# A nanobody against UPF0235 protein DD706_18810

The target was the UPF0235 protein DD706_18810 from Nitrospirota: MELARCVIERLEGIEIRIFIQPRASKTEMVGLHGEALKIRIASPPVDGQANAELCRYLARHVGVPQQCVQLISGFSSRQKRVFITGKTLAEIGAVLSKSPSLKNPEHPRGK

The starting nanobody, numbered sequentially along its chain, was: DVQLQASGGGSVQAGGSLRLSCVASQNIEGFFLHGWYRQVPGSQRERVALIINDRTNYAGSVEGRFTISRDNAKNSIYLQMNNLKPEDSAVYYCRALDDDGYWGQGTQVTVSS

Structure prediction before any mutation:
């Protein structure tokens, strides 16, 4: 499945490439944007708030304490890398694959 | 293509201290993970201490006794080991990770009772 393109398994945890779209009405996974997981972020475009909302959302959906989710690059960029500890690749993949957006990825017709 | 050289191991009595050093062949400041692992023969390498960006993470068995740090100007990662115990005896390996991951060759720590 296409989800593998946005994750990298490391000895210490799981790295996920993220592309954010801020100023959304709600925070939600949308699908893939290249080799990144696209997530709409319900927050102002202030980087600190969007980053905090992203990490909170991922921790909640993956089922780990918030301290287990760290932004490791892209603090001022829409393209971000997040590192998650406390779950295996299989466990994280199962959670992300249950998202309606990821089960039905956006059609590639010039979307 | 990054080489990590660990040093500072040796033999010490229980209750003693050692400081391990790991020098990288190039700048690793931008790597998101720096750390130390250890291995006893016949076992898997186990995490000792990590710096992930600005957070430290210690194995429970060493918390309060070991301190990880780094000196970016010297491309170095350190492990200060205090109140050493015989169960701390192992080969210690430094680790650096960003797009690719790298290991040092290891330095032996032997703690006598």
């Amino acid at each position: 499945m296409e989800l593998a393109r946005c994750v990298i398994e490391r000895l210490e945890g799981i790295e996920i490439r993220i592309f954010i779209q801020p100023r959304a009405s709600k925070t939600e996974m949308v699908g893939l944007h290249g080799e990144a997981l696209k997530i709409r972020i319900a927050s102002p475009p202030v980087d600190g708030q969007a980053n905090a909302e992203l990490c909170r959302y991922l921790a909640r959906h993956v089922g780990v304490p918030q301290q287990c989710v760290q932004l490791i690059s892209g603090f001022s960029s829409r393209q971000k890398r997040v590192f998650i500890t406390g779950k295996t690749l299989a466990e994280i993949g199962a959670v992300l694959s249950k998202s309606p957006s990821l089960k039905n990825p956006e059609h590639p017709r010039g979307k | 293509d990054v080489q990590l050289q660990a040093s500072g191991g040796g033999s010490v009595q229980a209750g003693g201290s050692l400081r391990l050093s790991c020098v990288a062949s190039q700048n690793i400041e931008g790597f998101f993970l720096h750390g130390w692992y250890r291995q006893v023969p016949g076992s898997q390498r186990e995490r000792v201490a990590l710096i992930i960006n600005d957070r430290t993470n210690y194995a429970g068995s060493v918390e309060g006794r070991f301190t990880i740090s780094r000196d970016n100007a010297k491309n170095s990662i350190y492990l200060q080991m205090n109140n050493l115990k015989p169960e701390d005896s192992a080969v210690y390996y430094c680790r650096a990770l960003d797009d690719d991951g790298y290991w040092g060759q290891g330095t032996q720590v032997t703690v006598s009772s």

All structures here were computer models, and all effects on binding were predicted from them rather than measured.

## CDR contacts with the target's loop and strands

In trial 1, the starting nanobody served as the working design, and the change was Leu33Thr. Leu33, in CDR1, rested against Glu12 in a loop of the target. When Leu33Thr was introduced, the predicted complex was much weaker, and the change was dropped. The variant could not be placed reliably on the target, so its contacts were unknown. The shorter, more polar threonine may have filled leucine's space poorly.

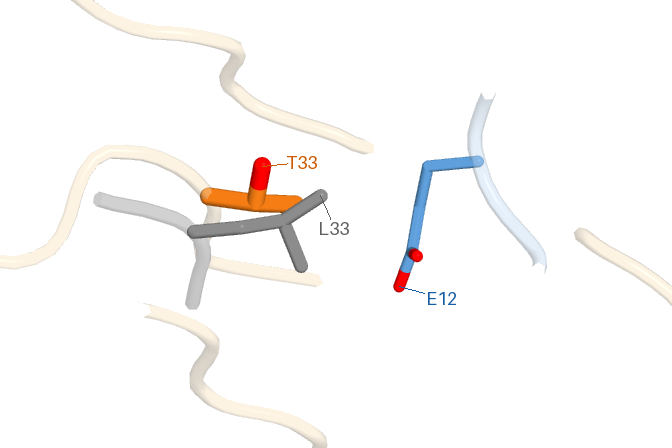
Leu33Thr beside the target's Glu12, with the old side chain in gray, the new one in orange and target residues in blue, as in all the close-ups. Here and below, any dashes link polar atoms that lie close in one sampled model; some don't hold up in repeat predictions, and the text doesn't count them.

Trial 2 made Leu97Asp in CDR3, where the leucine lay against the target's Arg10. In this variant, the binder's predicted hold was far weaker, and Leu97 stayed. No dependable binding arrangement emerged. Aspartate can pair with arginine, but arginine also has a hydrocarbon stem, and nonpolar contact with that stem may have mattered more.

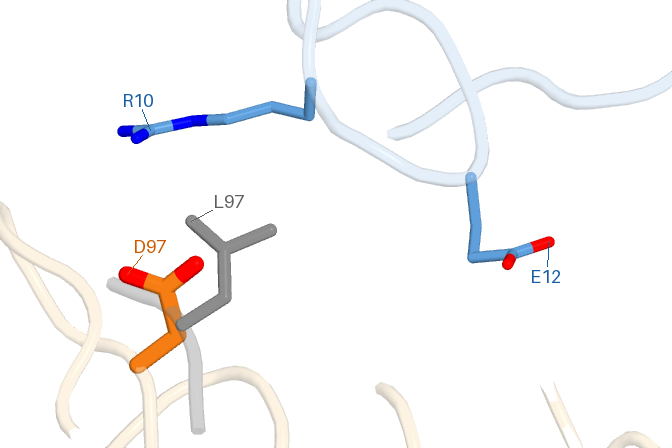
Leu97Asp near the target's Arg10 and Glu12.

Trial 3 made Ile52Ser in CDR2. The isoleucine touched the target's Gln70 and Phe83, and its backbone formed a hydrogen bond with Gln70. The prediction placed Ile52Ser about level with the working design, which was retained. Ser52 formed a hydrogen bond with Gln70 but gave up the nonpolar contacts, and the binder's Asn53 lost touch with the target's Leu71 and Ile72. Binder Arg55 shifted from Gln70 to Gln67, while Leu97 reached Glu12. The gains and losses apparently balanced.

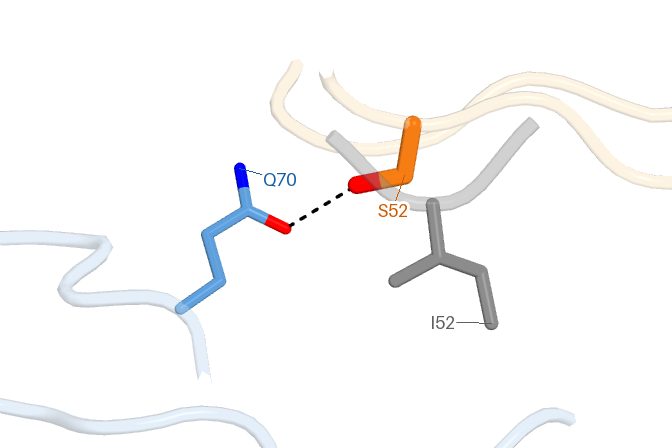
Ile52Ser at the target's Gln70, with the old binder laid onto the new pose.

Trial 4 made Phe32Leu in CDR1, where the ring sat against Ile72 and Phe83 on the target's strands. The predicted effect on binding was a large reduction, so Phe32 remained. The modelling gave no trustworthy placement for the variant. Leucine is also hydrophobic, which suggested that this patch needed the breadth or flatness of the ring.

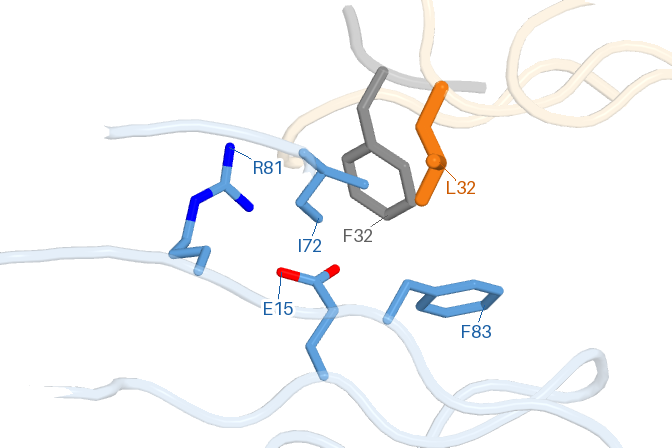
Phe32Leu among the target's Glu15, Ile72, Arg81 and Phe83.

Trial 5 made Leu33Lys, putting a positive charge in place of the leucine that touched the target's Glu12. The Leu33Lys form was predicted to grip far less tightly and was set aside. Its position on the target was uncertain. Glu12 already had a salt bridge with the binder's Arg95, so another positive charge may have offered little in return for the lost leucine.

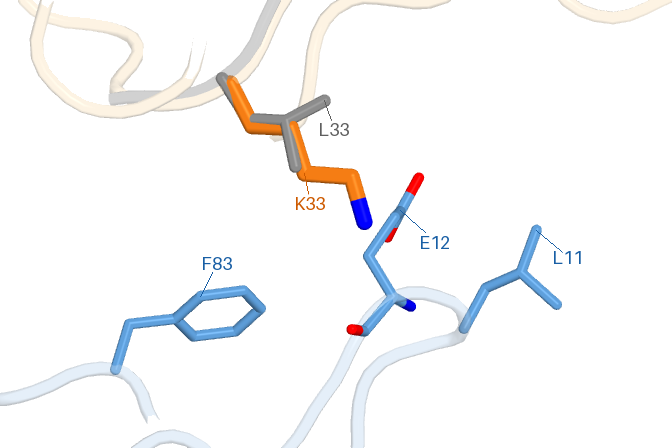
Leu33Lys near the target's Leu11, Glu12 and Phe83, with the variant laid onto the earlier design's pose.

## Position 50 and the target's Glu12

Trial 6 made Leu50Phe in CDR2, at another leucine that lay against the target's Glu12. With Leu50Phe in place, the binder was predicted to outbind the working design, and the change was carried forward. Phe50 kept the contact with Glu12. The binder's Arg47 also reached Glu12 and its Arg55 reached Gln67, although Asn53 moved off the target's Ile72. The broader ring probably fitted more snugly against the glutamate.

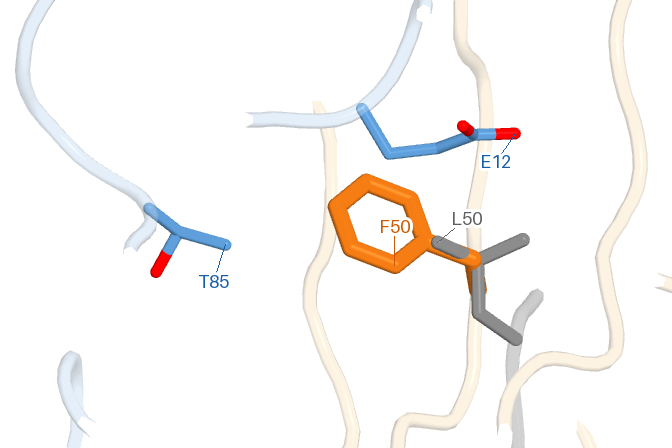
Leu50Phe beside the target's Glu12 and Thr85.

Trial 7 made Phe50Trp, enlarging the ring that now met Glu12. When Phe50Trp was introduced, the modelled complex was weaker, and Phe50 stayed. Trp50 touched both Glu12 and the target's Thr85, but binder Arg47 lost Glu12, and Arg55 lost Gln67 and Gln70. The bulkier ring seemed to gain local contact by displacing other parts of the interface.

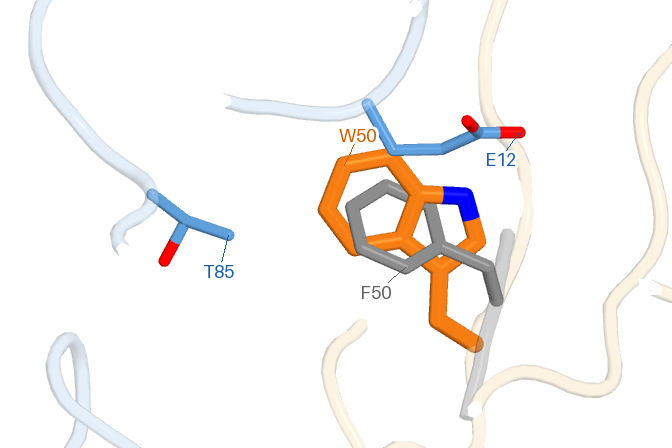
Phe50Trp beside the target's Glu12 and Thr85.

## Polar contacts in CDR2 and CDR3

Trial 8 made Asp98Asn in CDR3, removing the charge of a residue that formed a salt bridge with the target's Arg81. In this variant, the binder's predicted hold was essentially unchanged, and the change was not adopted. Asn98 only grazed Arg10 and Arg81. The salt bridge therefore appeared to contribute little overall, as often happens when charged groups must give up water to pair.

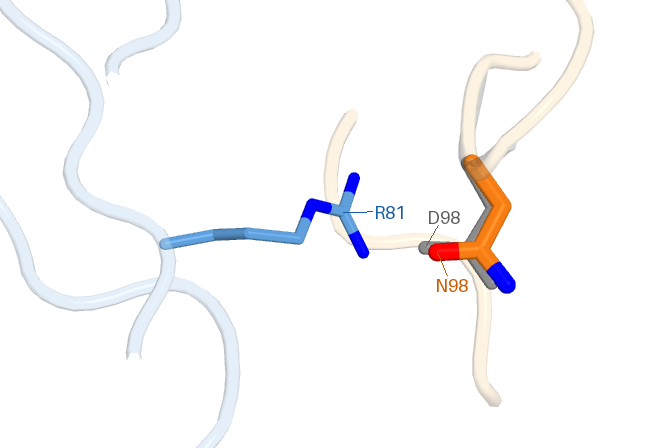
Asp98Asn near the target's Arg81.

Trial 9 made Asn53Gly in CDR2, where asparagine formed a hydrogen bond with the backbone of the target's Leu71. The prediction placed Asn53Gly below the working design, so Asn53 was kept. Gly53 made no lasting contact, and the binder's framework residue Tyr37 lost touch with the target's Leu11. Removing the side chain probably cost an anchor on the strand and may have loosened the loop.

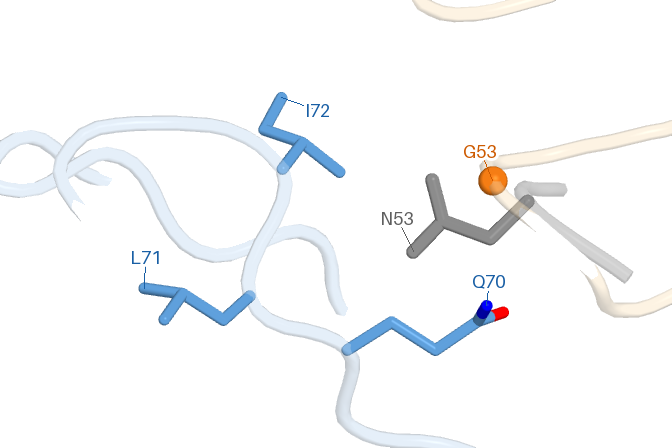
Asn53Gly beside the target's Gln70, Leu71 and Ile72.

## The surroundings of Glu12 and Ile72

Trial 10 made Leu33Thr again, now with Phe50 present and Leu33 still against the target's Glu12. The computed effect on binding was a large reduction, and the change was dropped. Thr33 scarcely reached Glu12. The binder's Arg95 gained contact with Leu11, but Tyr37 no longer lay against Glu12, and Asp98 lost its salt bridge with Arg81. The shorter side chain seemed to unsettle the fit well beyond its own position.

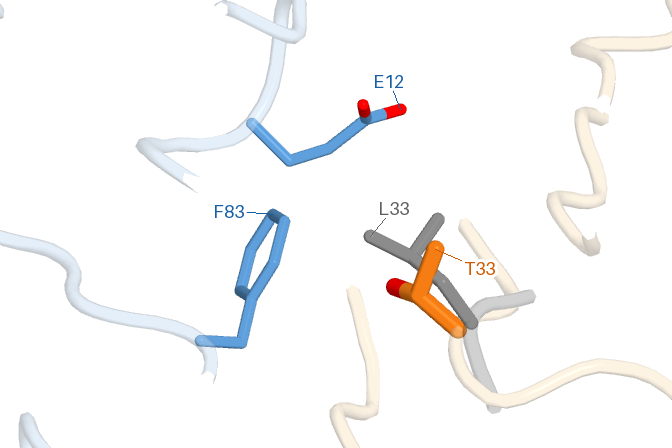
Leu33Thr near the target's Glu12 and Phe83.

Trial 11 made Asn53Gln, lengthening the side chain that bonded to the target's Leu71 backbone. The Asn53Gln form was predicted to grip about as tightly, and the working design stood. Gln53 lost the hydrogen bond but lay against the target's Ile72. Taken with the glycine result, this suggested that position 53 needed to engage the strand but could do so in either way.

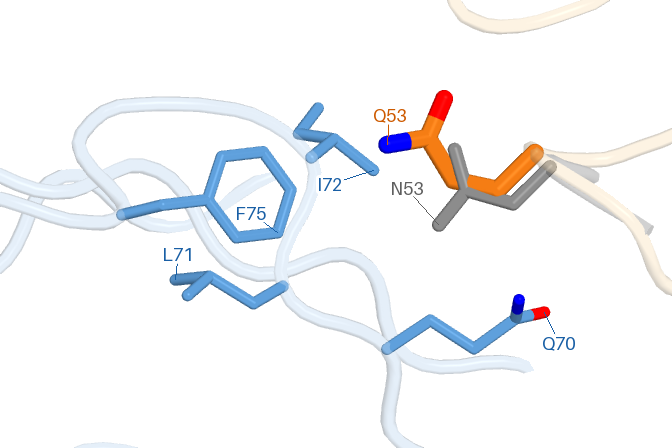
Asn53Gln among the target's Gln70, Leu71, Ile72 and Phe75.

Trial 12 made Phe50Ser, exchanging the ring against the target's Glu12 for a small polar side chain. With Phe50Ser in place, the binder was predicted to fall far short of the working design, and Phe50 remained. No reliable complex was obtained. The variants together implied a preference for a hydrophobic side chain of the right size: serine offered too little, leucine served, phenylalanine fitted best and tryptophan was too bulky.

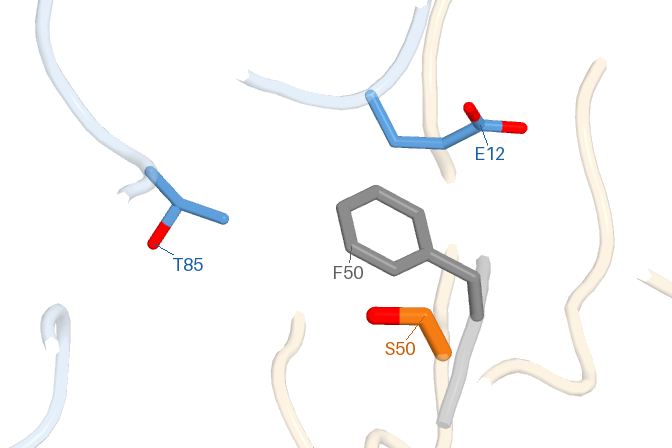
Phe50Ser beside the target's Glu12 and Thr85.

## CDR3 and the target's Arg10 and Arg81

Trial 13 made Asp98Gly, removing the side chain that paired with the target's Arg81. When Asp98Gly was introduced, the predicted complex was tighter, and this variant became the working design. Gly98 formed a backbone hydrogen bond with the target's Arg10, while the salt bridge and the contact between binder Arg47 and Glu12 disappeared. Since asparagine had been neutral here, losing the charge was unlikely to be the whole explanation. Glycine's conformational freedom may have let the backbone settle against Arg10.

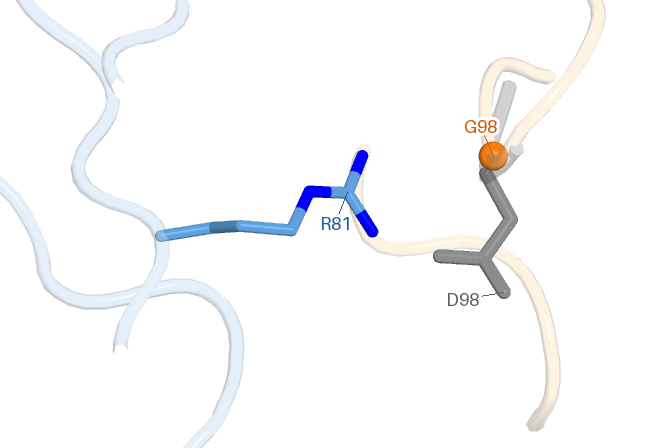
Asp98Gly near the target's Arg81.

Trial 14 made Asp99Glu. This aspartate had a backbone hydrogen bond with the target's Arg10 and a salt bridge with Arg81. In the Asp99Glu variant, the modelled hold was about the same, and Asp99 stayed. Glu99 kept the backbone bond but lost the salt bridge, again suggesting that pairing with Arg81 was dispensable.

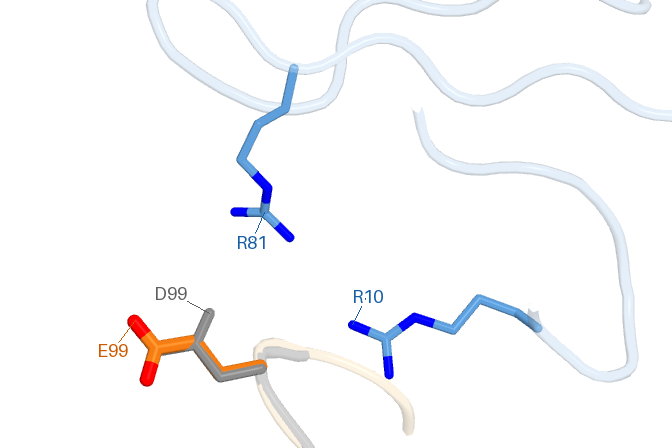
Asp99Glu near the target's Arg10 and Arg81.

Trial 15 made Asp100Gln, at a residue that only brushed the target's Arg10. The prediction put Asp100Gln roughly level with the working design, and it was not taken forward. Gln100 made equally faint contact, so this position was probably too peripheral for its charge to matter much.

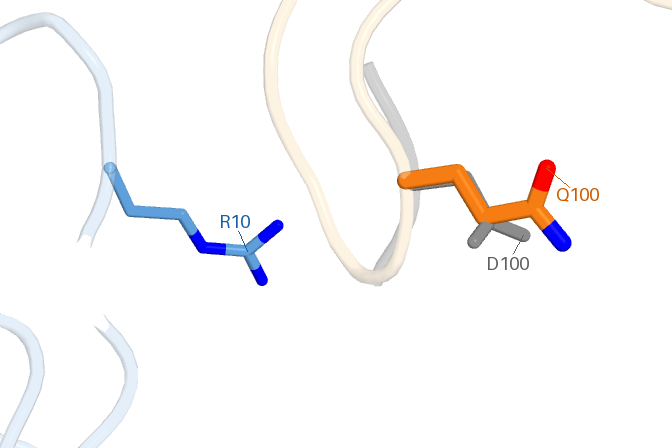
Asp100Gln near the target's Arg10.

## CDR1 and CDR2 between Glu12 and Gln70

Trial 16 made Leu33Phe, placing a ring where leucine met the target's Glu12. The predicted effect on binding was a reduction, and Leu33 was retained. Phe33 touched Glu12, but the binder's Phe50 no longer did. The backbone bond from Ile52 to Gln70 and the salt bridge from Asp99 to Arg81 were also lost. The two rings may have competed for space beside the same glutamate.

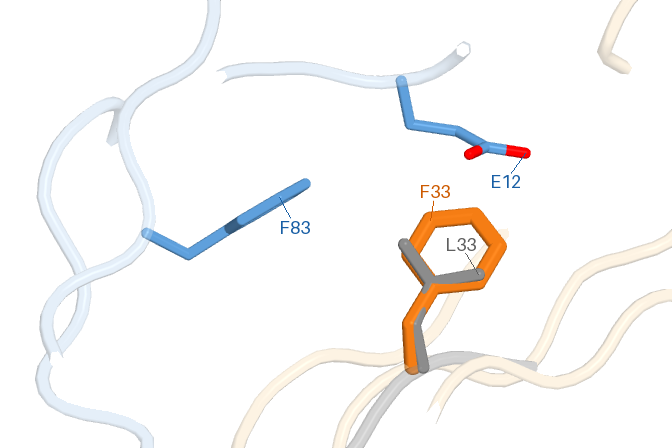
Leu33Phe near the target's Glu12 and Phe83.

Trial 17 repeated Leu33Lys at the Glu12 contact, now alongside Phe50 and Gly98. This form was predicted to grip much less tightly and was discarded. It could not be positioned with any certainty. As before, a flexible, charged side chain seemed a poor substitute for leucine's compact nonpolar shape.

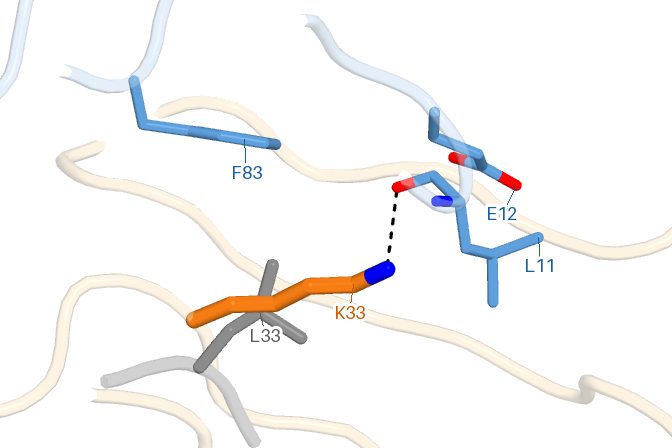
Leu33Lys near the target's Leu11, Glu12 and Phe83.

Trial 18 made Arg55Phe in CDR2, where arginine lay against the target's helical Gln67 and the strand residue Gln70. With Arg55Phe in place, the binder was expected to outbind the working design, and the change was kept. Phe55 touched the same glutamines. Binder Leu33 also reached Phe83, and Asn53 gained a hydrogen bond with Gln70, while Ile52 lost its backbone bond to Gln70 and Asp99 its salt bridge with Arg81. A rigid, neutral ring may have covered these uncharged residues at less cost than a flexible, strongly hydrated arginine.

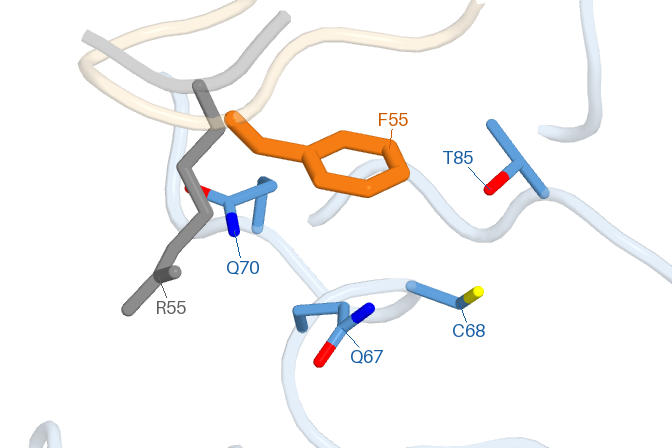
Arg55Phe among the target's Gln67, Cys68, Gln70 and Thr85.

Trial 19 made Leu33Gly, removing a side chain that now touched both Glu12 and Phe83 of the target. When Leu33Gly was introduced, the computed complex was far weaker, so Leu33 stayed. Gly33 had no persistent contact. Binder Arg95 no longer lay against Glu12, and Leu97 slid from Arg10 to Glu12. New contacts from Arg47 to the Leu11 backbone and from Phe55 to Thr85 apparently could not compensate for the gap.

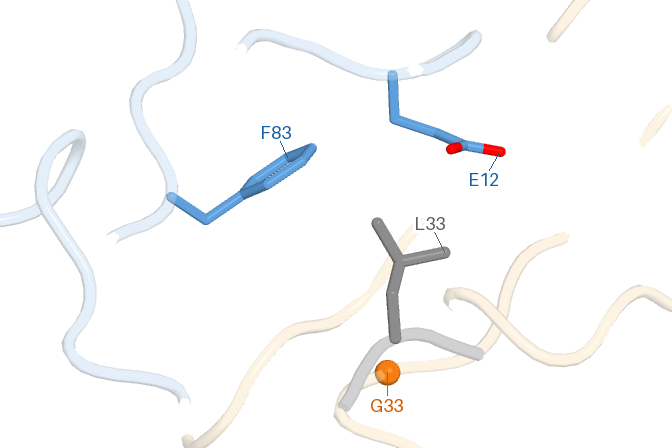
Leu33Gly near the target's Glu12 and Phe83.

## What the target favored

The best design carried Leu50Phe, Arg55Phe and Asp98Gly. It was predicted to bind far better than the starting nanobody, and its interface was modelled with confidence.

Its sequence was: DVQLQASGGGSVQAGGSLRLSCVASQNIEGFFLHGWYRQVPGSQRERVAFIINDFTNYAGSVEGRFTISRDNAKNSIYLQMNNLKPEDSAVYYCRALGDDGYWGQGTQVTVSS

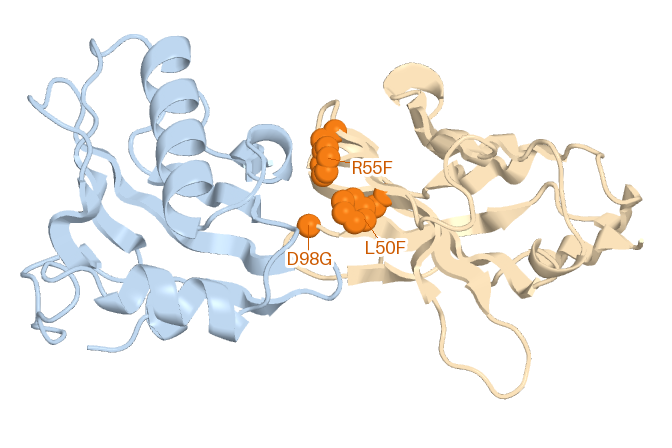
The whole final complex, with the target in pale blue, the binder in pale orange and the side chains that differ from the start as orange spheres.

The predictions favored close-fitting hydrophobic side chains around the target's Glu12. Position 33 needed leucine, which spanned Glu12 and Phe83; smaller, charged and aromatic replacements all fared worse. Position 50 did best with phenylalanine, against Glu12 and Thr85. Tyr37 and Arg95 supplied a hydrogen bond and a salt bridge to Glu12, and Trp103 touched Leu11, although those binder residues were never varied.

Along the target's strands and helix, the models favored phenylalanine at position 32 against Ile72 and Phe83, and at position 55 against Gln67 and Gln70. Position 53 needed a side chain able to reach the strand, with asparagine or glutamine serving, while position 52 tolerated serine as well as isoleucine. In CDR3, they favored leucine at 97 against Arg10 and glycine at 98, with the backbone of residues 98 and 99 bonding to that arginine.

The predictions argued against shrinking the side chains at 32, 33, 50, 53 and 97, and against crowding Glu12 with phenylalanine at 33 or tryptophan at 50. They also argued against trading a well-seated leucine for a charge merely because an opposite charge lay nearby. Salt bridges to Arg81 appeared expendable, and close fit seemed to count for more than added charge pairing.